The site on this DM2 domain-containing protein from Sphingomonas posed a problem of mixed chemistry. Its helices and loops placed aromatic and aliphatic side chains among lysines and arginines, so a binder had to cover greasy surface while leaving nearby charges with water or a partner. All structures and outcomes here are model predictions, and experiments might show something different.

Target sequence: MARTAEKSGKGETAAAEKKTKATAKPAAKATGSARGGITAPVTPSADLAEIVGKADLPRSEVVKKVWEYIKKHDLQDAKDRRQINGDDKLQKIFGKPSVSMFEMNKHLSAHLTAKKD

Starting nanobody sequence: QVQLQESGGGLVQAGGSLRLSCAASGGTYSIEIMGWFRQAPGKEREFVAASIFVVGSTYYADSVRGRFTISRDNAKNTVYLEMNSLKPEDTAVYYCAAVGVRITSGGRVIAETFWGQGTQVTVSS

Backbone model:
């Protein structure tokens, strides 16, 4: 005879949840390891500042802002999404019409100067 | 300098799966991008997948989208390429690539690309 005890444990209200967000919330900087980028502030060149702003900011934010710009302006090549086809502003940074995403970081770095502590 | 060590290649039947790994080590570089390229005999090296660490984005060539997944070890400069539904056309030497960044004593930011030696993947029909 099964127990038909009223099912009272209700742990299952786990409202599924939101697919969790793409939380871009700053993680409170609680992480101790760099997430693949330099966090010390860097100063953008005048040309790069037209894309990422003139204020000093962490290199990780520079890279993030540049990728947001690329996506907003649909600058990835349609047939080879590794390639970035520069618009007028990005060509000043690249020094040529197109670069791969691997090559782009070299060009961005040439337009950044780290502050000395 | 950064050294890249690939592993996980081998022979697998069509429709099967294989997982490649690549660990980056050495030097004063902070790794910002890691990715995979491949080269079949007689063909040019082609892009497969990349993980851009600082923005958390991944990118795939059209030929592997939906079948391959690039992922990263949270604690290490290591990426994986999970390859599913493999086809004979995926047969190639797979190369790991990484972009590392460092700051010189004069404050210049330097980025360089490093390449692994490659690991063979063979998919038999």
């Amino acid at each position: 005879m099964a127990r038909t005890a009223e099912k009272s444990g209700k742990g299952e209200t786990a409202a599924a949840e939101k697919k969790t967000k793409a939380t871009a919330k700053p993680a409170a900087k609680a992480t101790g390891s760099a997430r693949g980028g330099i966090t010390a502030p860097v100063t953008p060149s005048a040309d790069l500042a037209e894309i990422v702003g003139k204020a000093d900011l962490p290199r990780s934010e520079v890279v993030k802002k540049v990728w947001e710009y690329i996506k907003k302006h649909d600058l990835q090549d349609a047939k080879d999404r590794r390639q970035i086809n520069g618009d007028d502003k990005l060509q000043k940074i690249f020094g040529k019409p197109s670069v791969s995403m691997f090559e782009m970081n070299k060009h961005l770095s040439a337009h950044l100067t780290a502050k000395k502590d | 300098q950064v050294q890249l060590q690939e592993s996980g290649g081998g022979l697998v039947q069509a429709g099967g799966s294989l997982r490649l790994s690549c660990a980056a080590s050495g030097g004063t570089y902070s790794i910002e991008i890691m990715g995979w390229f491949r080269q079949a005999p007689g063909k040019e090296r082609e892009f497969v997948a990349a993980s851009i660490f600082v923005v958390g984005s991944t990118y795939y060539a059209d030929s592997v989208r939906g079948r391959f997944t690039i992922s990263r070890d949270n604690a290490k400069n290591t990426v994986y390429l999970e390859m599913n539904s493999l086809k004979p056309e995926d047969t190639a030497v797979y190369y790991c690539a990484a972009v590392g960044v460092r700051i010189t004593s004069g404050g210049r930011v330097i980025a360089e690309t490093f390449w692994g030696q490659g690991t063979q993947v063979t998919v038999s029909s």

Residues are numbered sequentially along each chain, not by an antibody scheme. In the starting model, the binder's Ile33, Phe37, Phe47, Ala50 and Val99 surrounded the target's Phe102, and its Glu32 formed a salt bridge with the target's Arg59. Of the binder's variable loops, CDR2 lay along the helix bearing the target's Val63, Lys64 and Trp67, while CDR3 reached toward the target's C-terminus.

## Mutant 1: T113I

With T113I in place, the binder was predicted to outbind the starting design. In CDR3, Thr113 had only grazed the target's Phe102, whereas isoleucine packed against it. Replacing a hydroxyl with hydrocarbon probably suited the surroundings of this aromatic ring. The binder's Val54 also gained contact with the target's Lys64. This mutant became the best design so far.

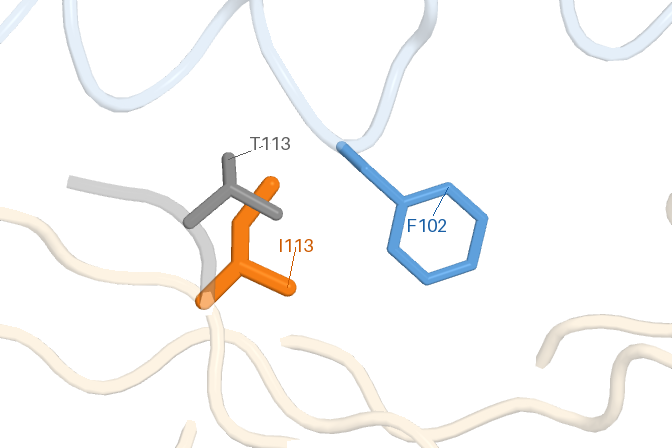
T113I beside the target's Phe102, with the old side chain gray, the new one orange and target residues blue. Only one of the repeated predictions is pictured each time, with dashes for its possible hydrogen bonds; the description keeps to bonds found in a majority of the models.

## Mutant 2: V55T+S105V

When V55T+S105V was assessed, the modelled binder underperformed the best design so far. In CDR2, Val55 had rested against the target's Lys64 and Trp67, and the similarly shaped but more polar threonine kept only Trp67. In CDR3, Ser105 had brushed the target's Lys116, while valine found no lasting partner. Lost packing along the lysine's hydrocarbon stem was a plausible cost, but neither mutation was tried alone. Both were dropped.

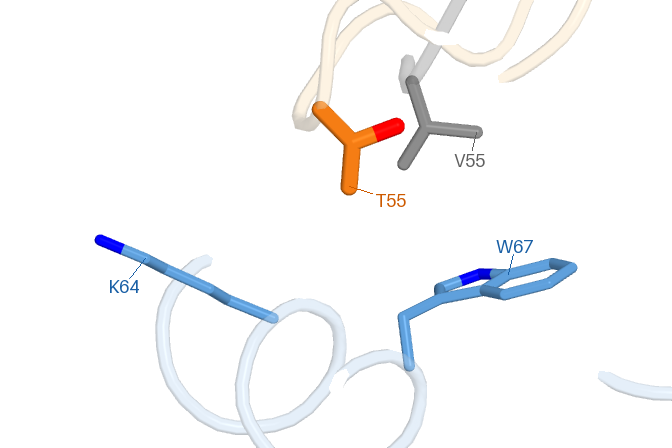
V55T with the target's Lys64 and Trp67.

## Mutant 3: E32W+G107H

Once E32W+G107H was introduced, the binder was expected to hold the target far more loosely. Tryptophan in CDR1 packed against the target's Arg59, Val63 and Asn105, but gave up glutamate's salt bridge to Arg59 and hydrogen bond to Asn105. Histidine in CDR3 kept glycine's backbone hydrogen bond to the target's Ala114 and added packing on Ala114 and Lys116. The pose shifted, bringing further CDR3 contacts. Extra packing may have been a poor trade for a matched charge, although either mutation could have contributed. The pair was discarded.

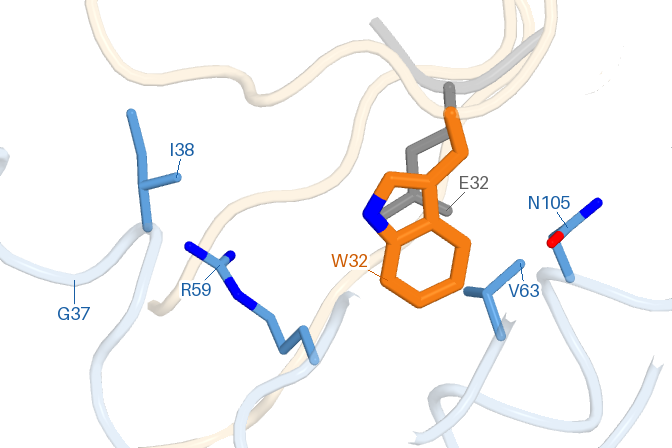
E32W among the target's Arg59, Val63 and Asn105.

## Mutant 4: V54A

Carrying V54A, the binder appeared in the model to fall short of the best design so far. Val54 in CDR2 had spanned the target's Ser60, Val63 and Lys64; alanine reached only Val63, and the pose moved. A lone methyl group was probably too small to cover this stretch of helix, and valine stayed.

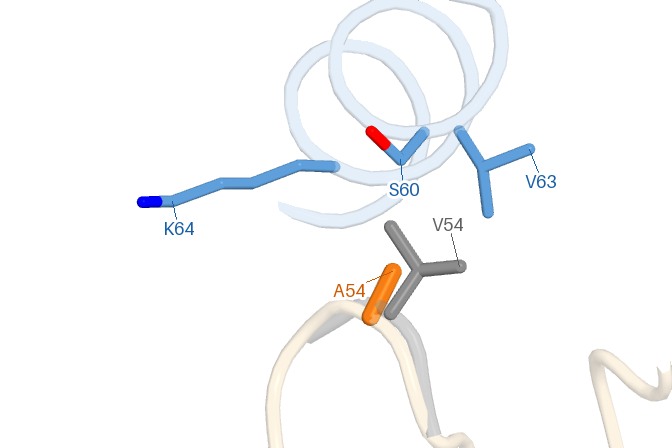
V54A near the target's Ser60, Val63 and Lys64, with the old binder laid onto the new pose.

## Mutant 5: F53M

Assessed with F53M, the binder was predicted to do far worse than the best design so far. Phe53 in CDR2 had made only glancing contact with the target's Arg35, yet with methionine the model could not place the binder with confidence. So slight a contact did not explain the result. The rigid ring may have supported the loop's shape in a way a flexible chain could not. Phenylalanine was kept.

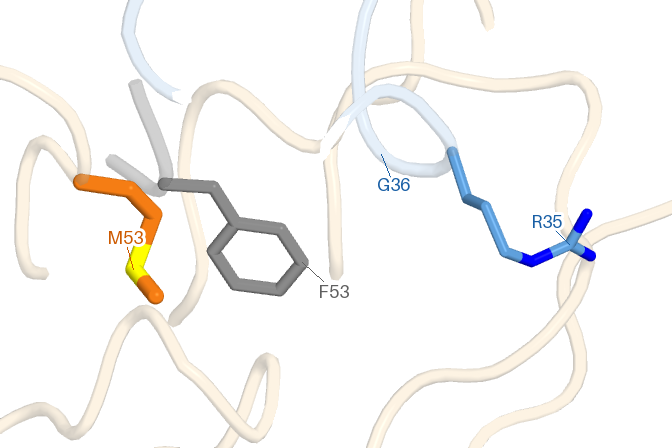
F53M near the target's Arg35 and Gly36.

## Mutant 6: F53L+G56V

Once F53L+G56V was made, computed binding was again far weaker. Leucine skimmed the target's Gly36 in place of Arg35, and neither glycine nor valine at binder position 56 touched the target consistently. The binder's Val54 lost the target's Lys64, and its Arg65 came close to the target's like-charged Arg81. The result fitted a structural role for Phe53, but glycine permits backbone angles that valine resists, so either mutation might have distorted CDR2. Neither was retained.

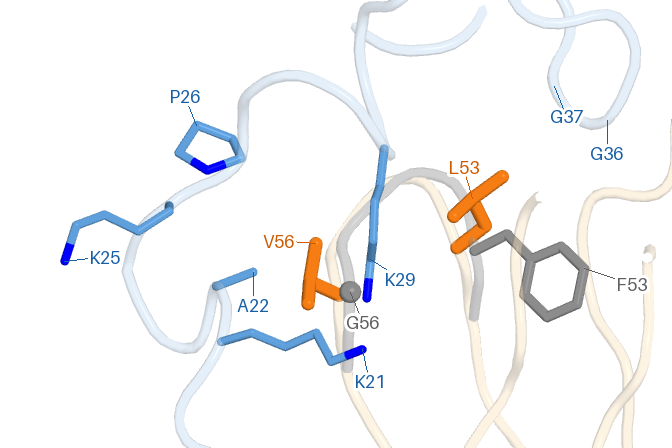
F53L+G56V with target residues including Lys29, Gly36 and Gly37, and the old binder laid onto the new pose.

## Mutant 7: A97Y

With A97Y in place, the modelled binder lagged far behind the best design so far. Ala97, at the base of CDR3, had scarcely reached the target's Phe102. Tyrosine packed against that ring, but the pose shifted and the binder's Val99 and Ile113 both lost their hold on it. The bulky side chain probably crowded an already well-lined pocket, so alanine remained.

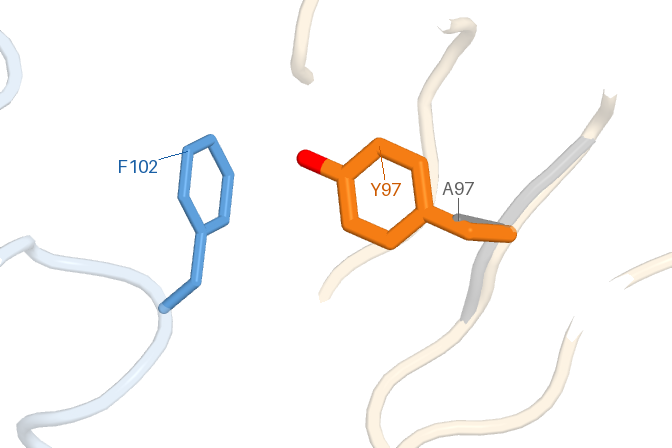
A97Y beside the target's Phe102, with the old binder laid onto the new pose.

## Mutant 8: S30R

On assessment, S30R was predicted to underperform the best design so far. Ser30 in CDR1 had hydrogen-bonded to the backbone of the target's Ser33 and Gly37 and packed on its Ser33 and Ile38. Arginine kept only the Ile38 contact, in a shifted pose. A long, positive side chain may have been awkward against this loop of an already basic target. The mutation was set aside.

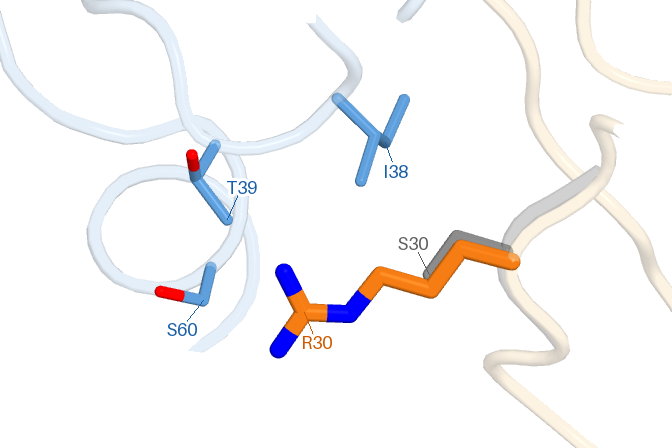
S30R near the target's Ile38, Thr39 and Ser60, with the old binder laid onto the new pose.

## Mutant 9: A111G

Once A111G was introduced, the binder was expected to bind more loosely. Ala111 in CDR3 had sat against the target's Asn105 and Lys106, while glycine made only faint contact with its Lys106 and Ser109. The pose moved, and the binder's Val54 lost the target's Lys64. Removing the methyl group probably left a gap and made the loop more flexible. Alanine was kept.

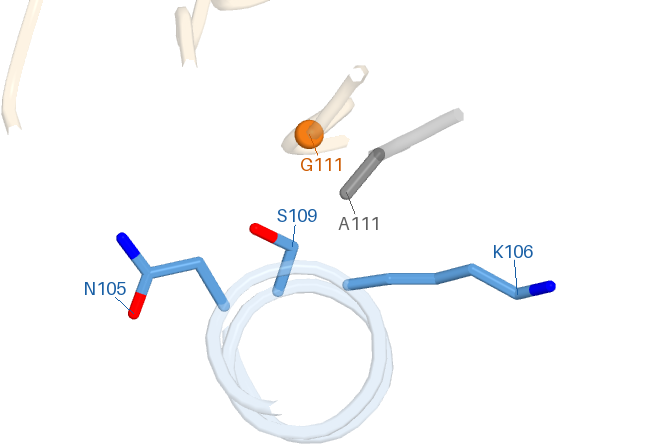
A111G facing the target's Asn105, Lys106 and Ser109.

## Mutant 10: V101A

With V101A, the binder was predicted to outbind the best design so far. Val101 in CDR3 had touched the target's Ile38 and Arg59, and alanine kept only Arg59. However, the pose adjusted and the binder's Val109 gained contact with the target's Thr113. The smaller side chain may have let CDR3 settle more comfortably. This mutant, which also carried T113I, became the best design so far.

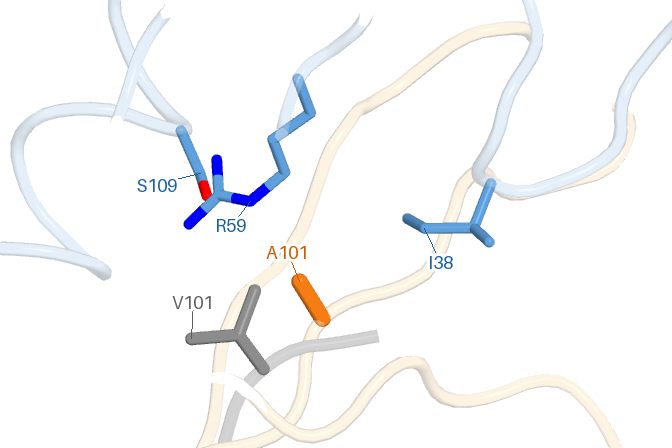
V101A with the target's Ile38, Arg59 and Ser109.

## Mutant 11: I113V

When I113V was assessed, the modelled binder performed like the best design so far. Valine made only marginal contact with the target's Phe102, much as the original threonine had. This suggested that the earlier gain owed more to nonpolar character at this position than to isoleucine's extra reach. Isoleucine stayed.

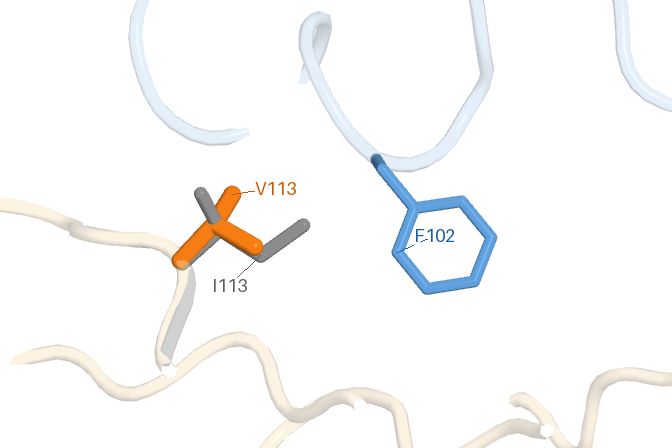
I113V beside the target's Phe102, with the old binder laid onto the new pose.

## Mutant 12: V54F+I103H

Once V54F+I103H was made, predicted binding was about as before. Phenylalanine in CDR2 kept valine's contact with the target's Val63 but exchanged Lys64 for Ser60. Histidine in CDR3 kept isoleucine's packing on the target's Ile38 and Ala114, added Gly37 and Ala40, and hydrogen-bonded to the Gly37 backbone. The pose shifted, and the binder's Val55 also lost the target's Lys64. Both mutations may have been neutral, or one may have offset the other. Neither was carried forward.

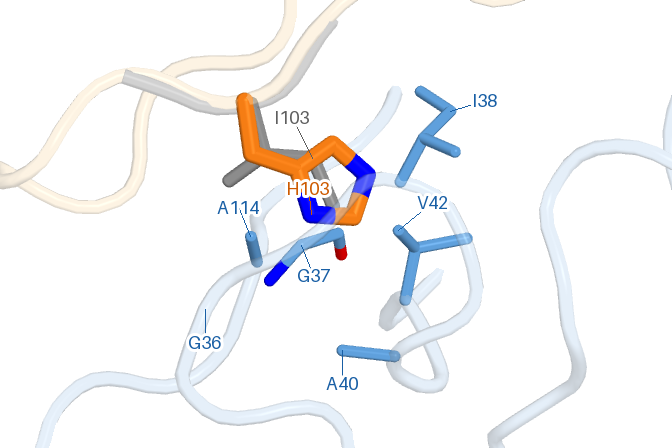
I103H among the target's Gly37, Ile38, Ala40 and Ala114.

## Mutant 13: S57V

With S57V in place, the binder appeared in the model to trail the best design so far. Ser57 in CDR2 had hydrogen-bonded to the target's Lys71, which valine hardly touched. A hydroxyl can accept a hydrogen bond from lysine and remain hydrated, so it probably suited this spot better than hydrocarbon. Serine was retained.

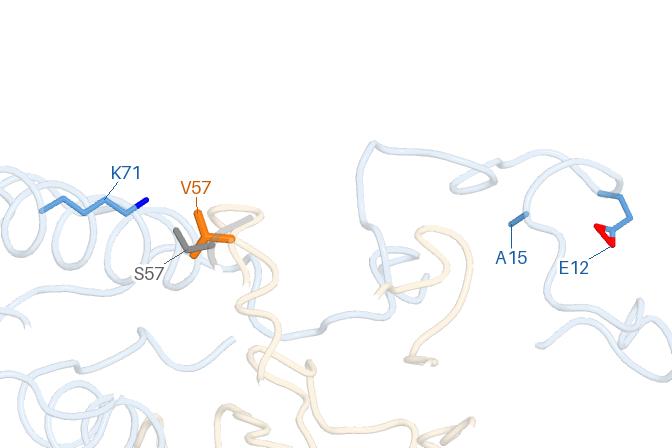
S57V near the target's Glu12, Ala15 and Lys71.

## Mutant 14: A111L

Assessed with A111L, the binder was predicted to fall far below the best design so far. Alanine at this stage touched the target's Asn105, and leucine reached Lys106 as well. But the pose shifted, separating the binder's Val99 from the target's Asn105 and its Val109 from the target's Thr113. Leucine may have wedged CDR3 away from the helix. Together with the glycine result, this suggested room for about one methyl group, and alanine stayed.

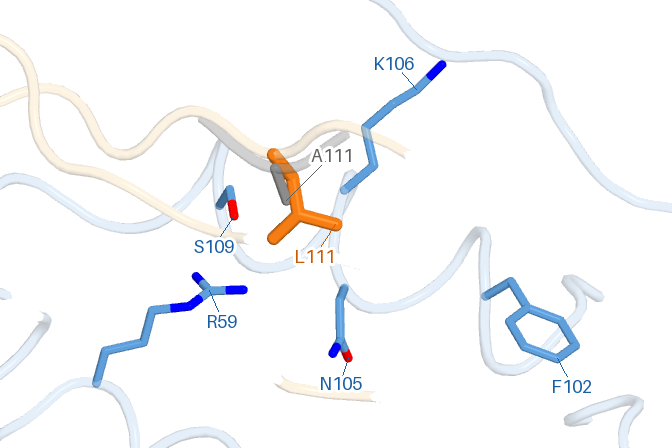
A111L near the target's Asn105, Lys106 and Ser109, with the old binder laid onto the new pose.

## Mutant 15: V109I

Once V109I was introduced, the binder was expected to bind much as before. Like valine, isoleucine at this CDR3 position packed on the target's Arg59, Ser109 and Leu112. In a shifted pose, it gained the target's Val42 and Ala114 but lost Thr113. The site seemed to accommodate either branched side chain without rewarding the larger, so valine remained.

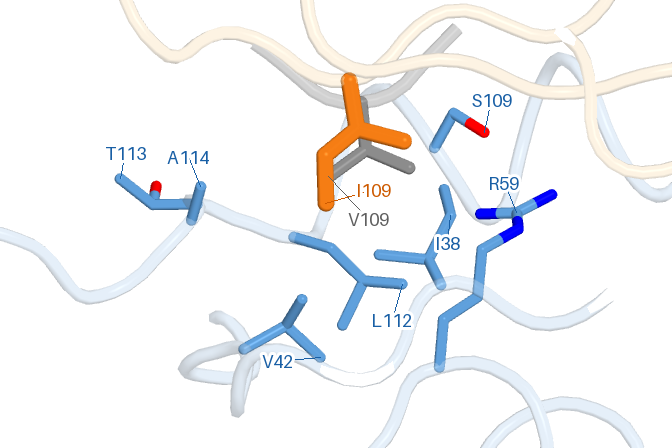
V109I among the target's Val42, Arg59, Ser109, Leu112, Thr113 and Ala114.

## Mutant 16: S30N+Y59H

With S30N+Y59H in place, the binder was predicted to outbind the best design so far. Asparagine in CDR1 packed on the target's Ile38, by then serine's only contact too. Histidine in CDR2 preserved tyrosine's hydrogen bond to the target's Gln76 and its packing on Met101, while trading packing on Gln76 for Trp67. The smaller ring may have fitted better there, but neither mutation was isolated.

The contacts explained the gain only partly. As the pose shifted, the binder's Ile52 lost the target's Met101, its Arg65 approached the target's Arg81, and its Ser57 lost the hydrogen bond to the target's Lys71, which was evidently dispensable in this pose. Both mutations were kept.

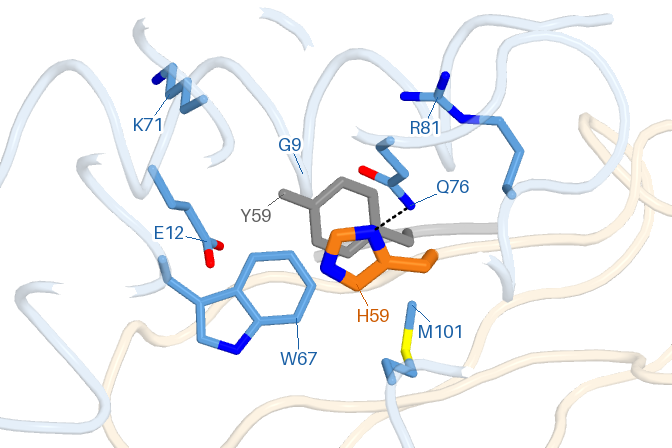
Y59H with the target's Trp67, Lys71, Gln76, Arg81 and Met101.

## The final design

The best design overall carried S30N+Y59H+V101A+T113I. It was predicted to bind far better than the starting nanobody, with a confidently modelled interface.

Final sequence: QVQLQESGGGLVQAGGSLRLSCAASGGTYNIEIMGWFRQAPGKEREFVAASIFVVGSTHYADSVRGRFTISRDNAKNTVYLEMNSLKPEDTAVYYCAAVGARITSGGRVIAEIFWGQGTQVTVSS

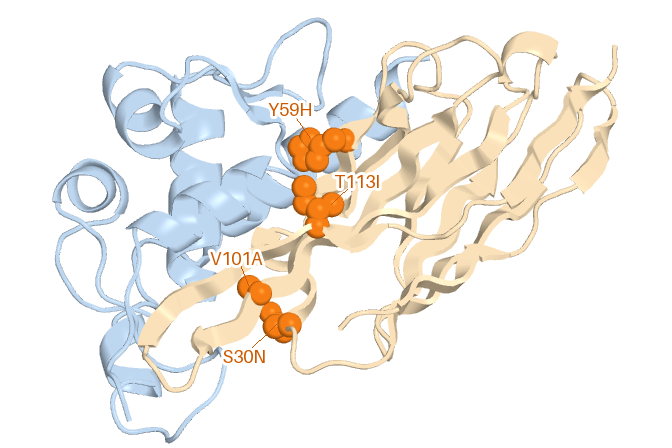
The whole final complex, with the target pale blue, the binder pale orange and side chains that differ from the start shown as orange spheres.

## What this target wants from a binder

The predictions favored a nonpolar pocket around the target's Phe102, built from the binder's Ile33, Phe37, Phe47, Ala50 and Val99, with isoleucine or valine at 113. Along the helix bearing the target's Val63, Lys64 and Trp67, they favored hydrophobic cover from binder positions 52, 54 and 55. In CDR3, the best model set the binder's Ile103 against the target's Ile38 and Ala114, and either valine or isoleucine at binder position 109 served against the target's Arg59 and Leu112.

The favored polar arrangement paired the binder's Glu32 with the target's Arg59 and Asn105, and bonded the backbones of its Ser105 and Gly107 to the target's Asp117 and Ala114. Serine was preferred to valine at binder position 57, while Asn30 and His59 had support only as a pair.

The predictions also favored alanine at binder positions 97, 101 and 111, and keeping Phe53 despite its minimal target contact. They argued against bulk at 97 or 111, glycine at 111, alanine at 54 and arginine at 30. Added contacts deserved particular caution when they displaced neighboring ones or replaced a salt bridge.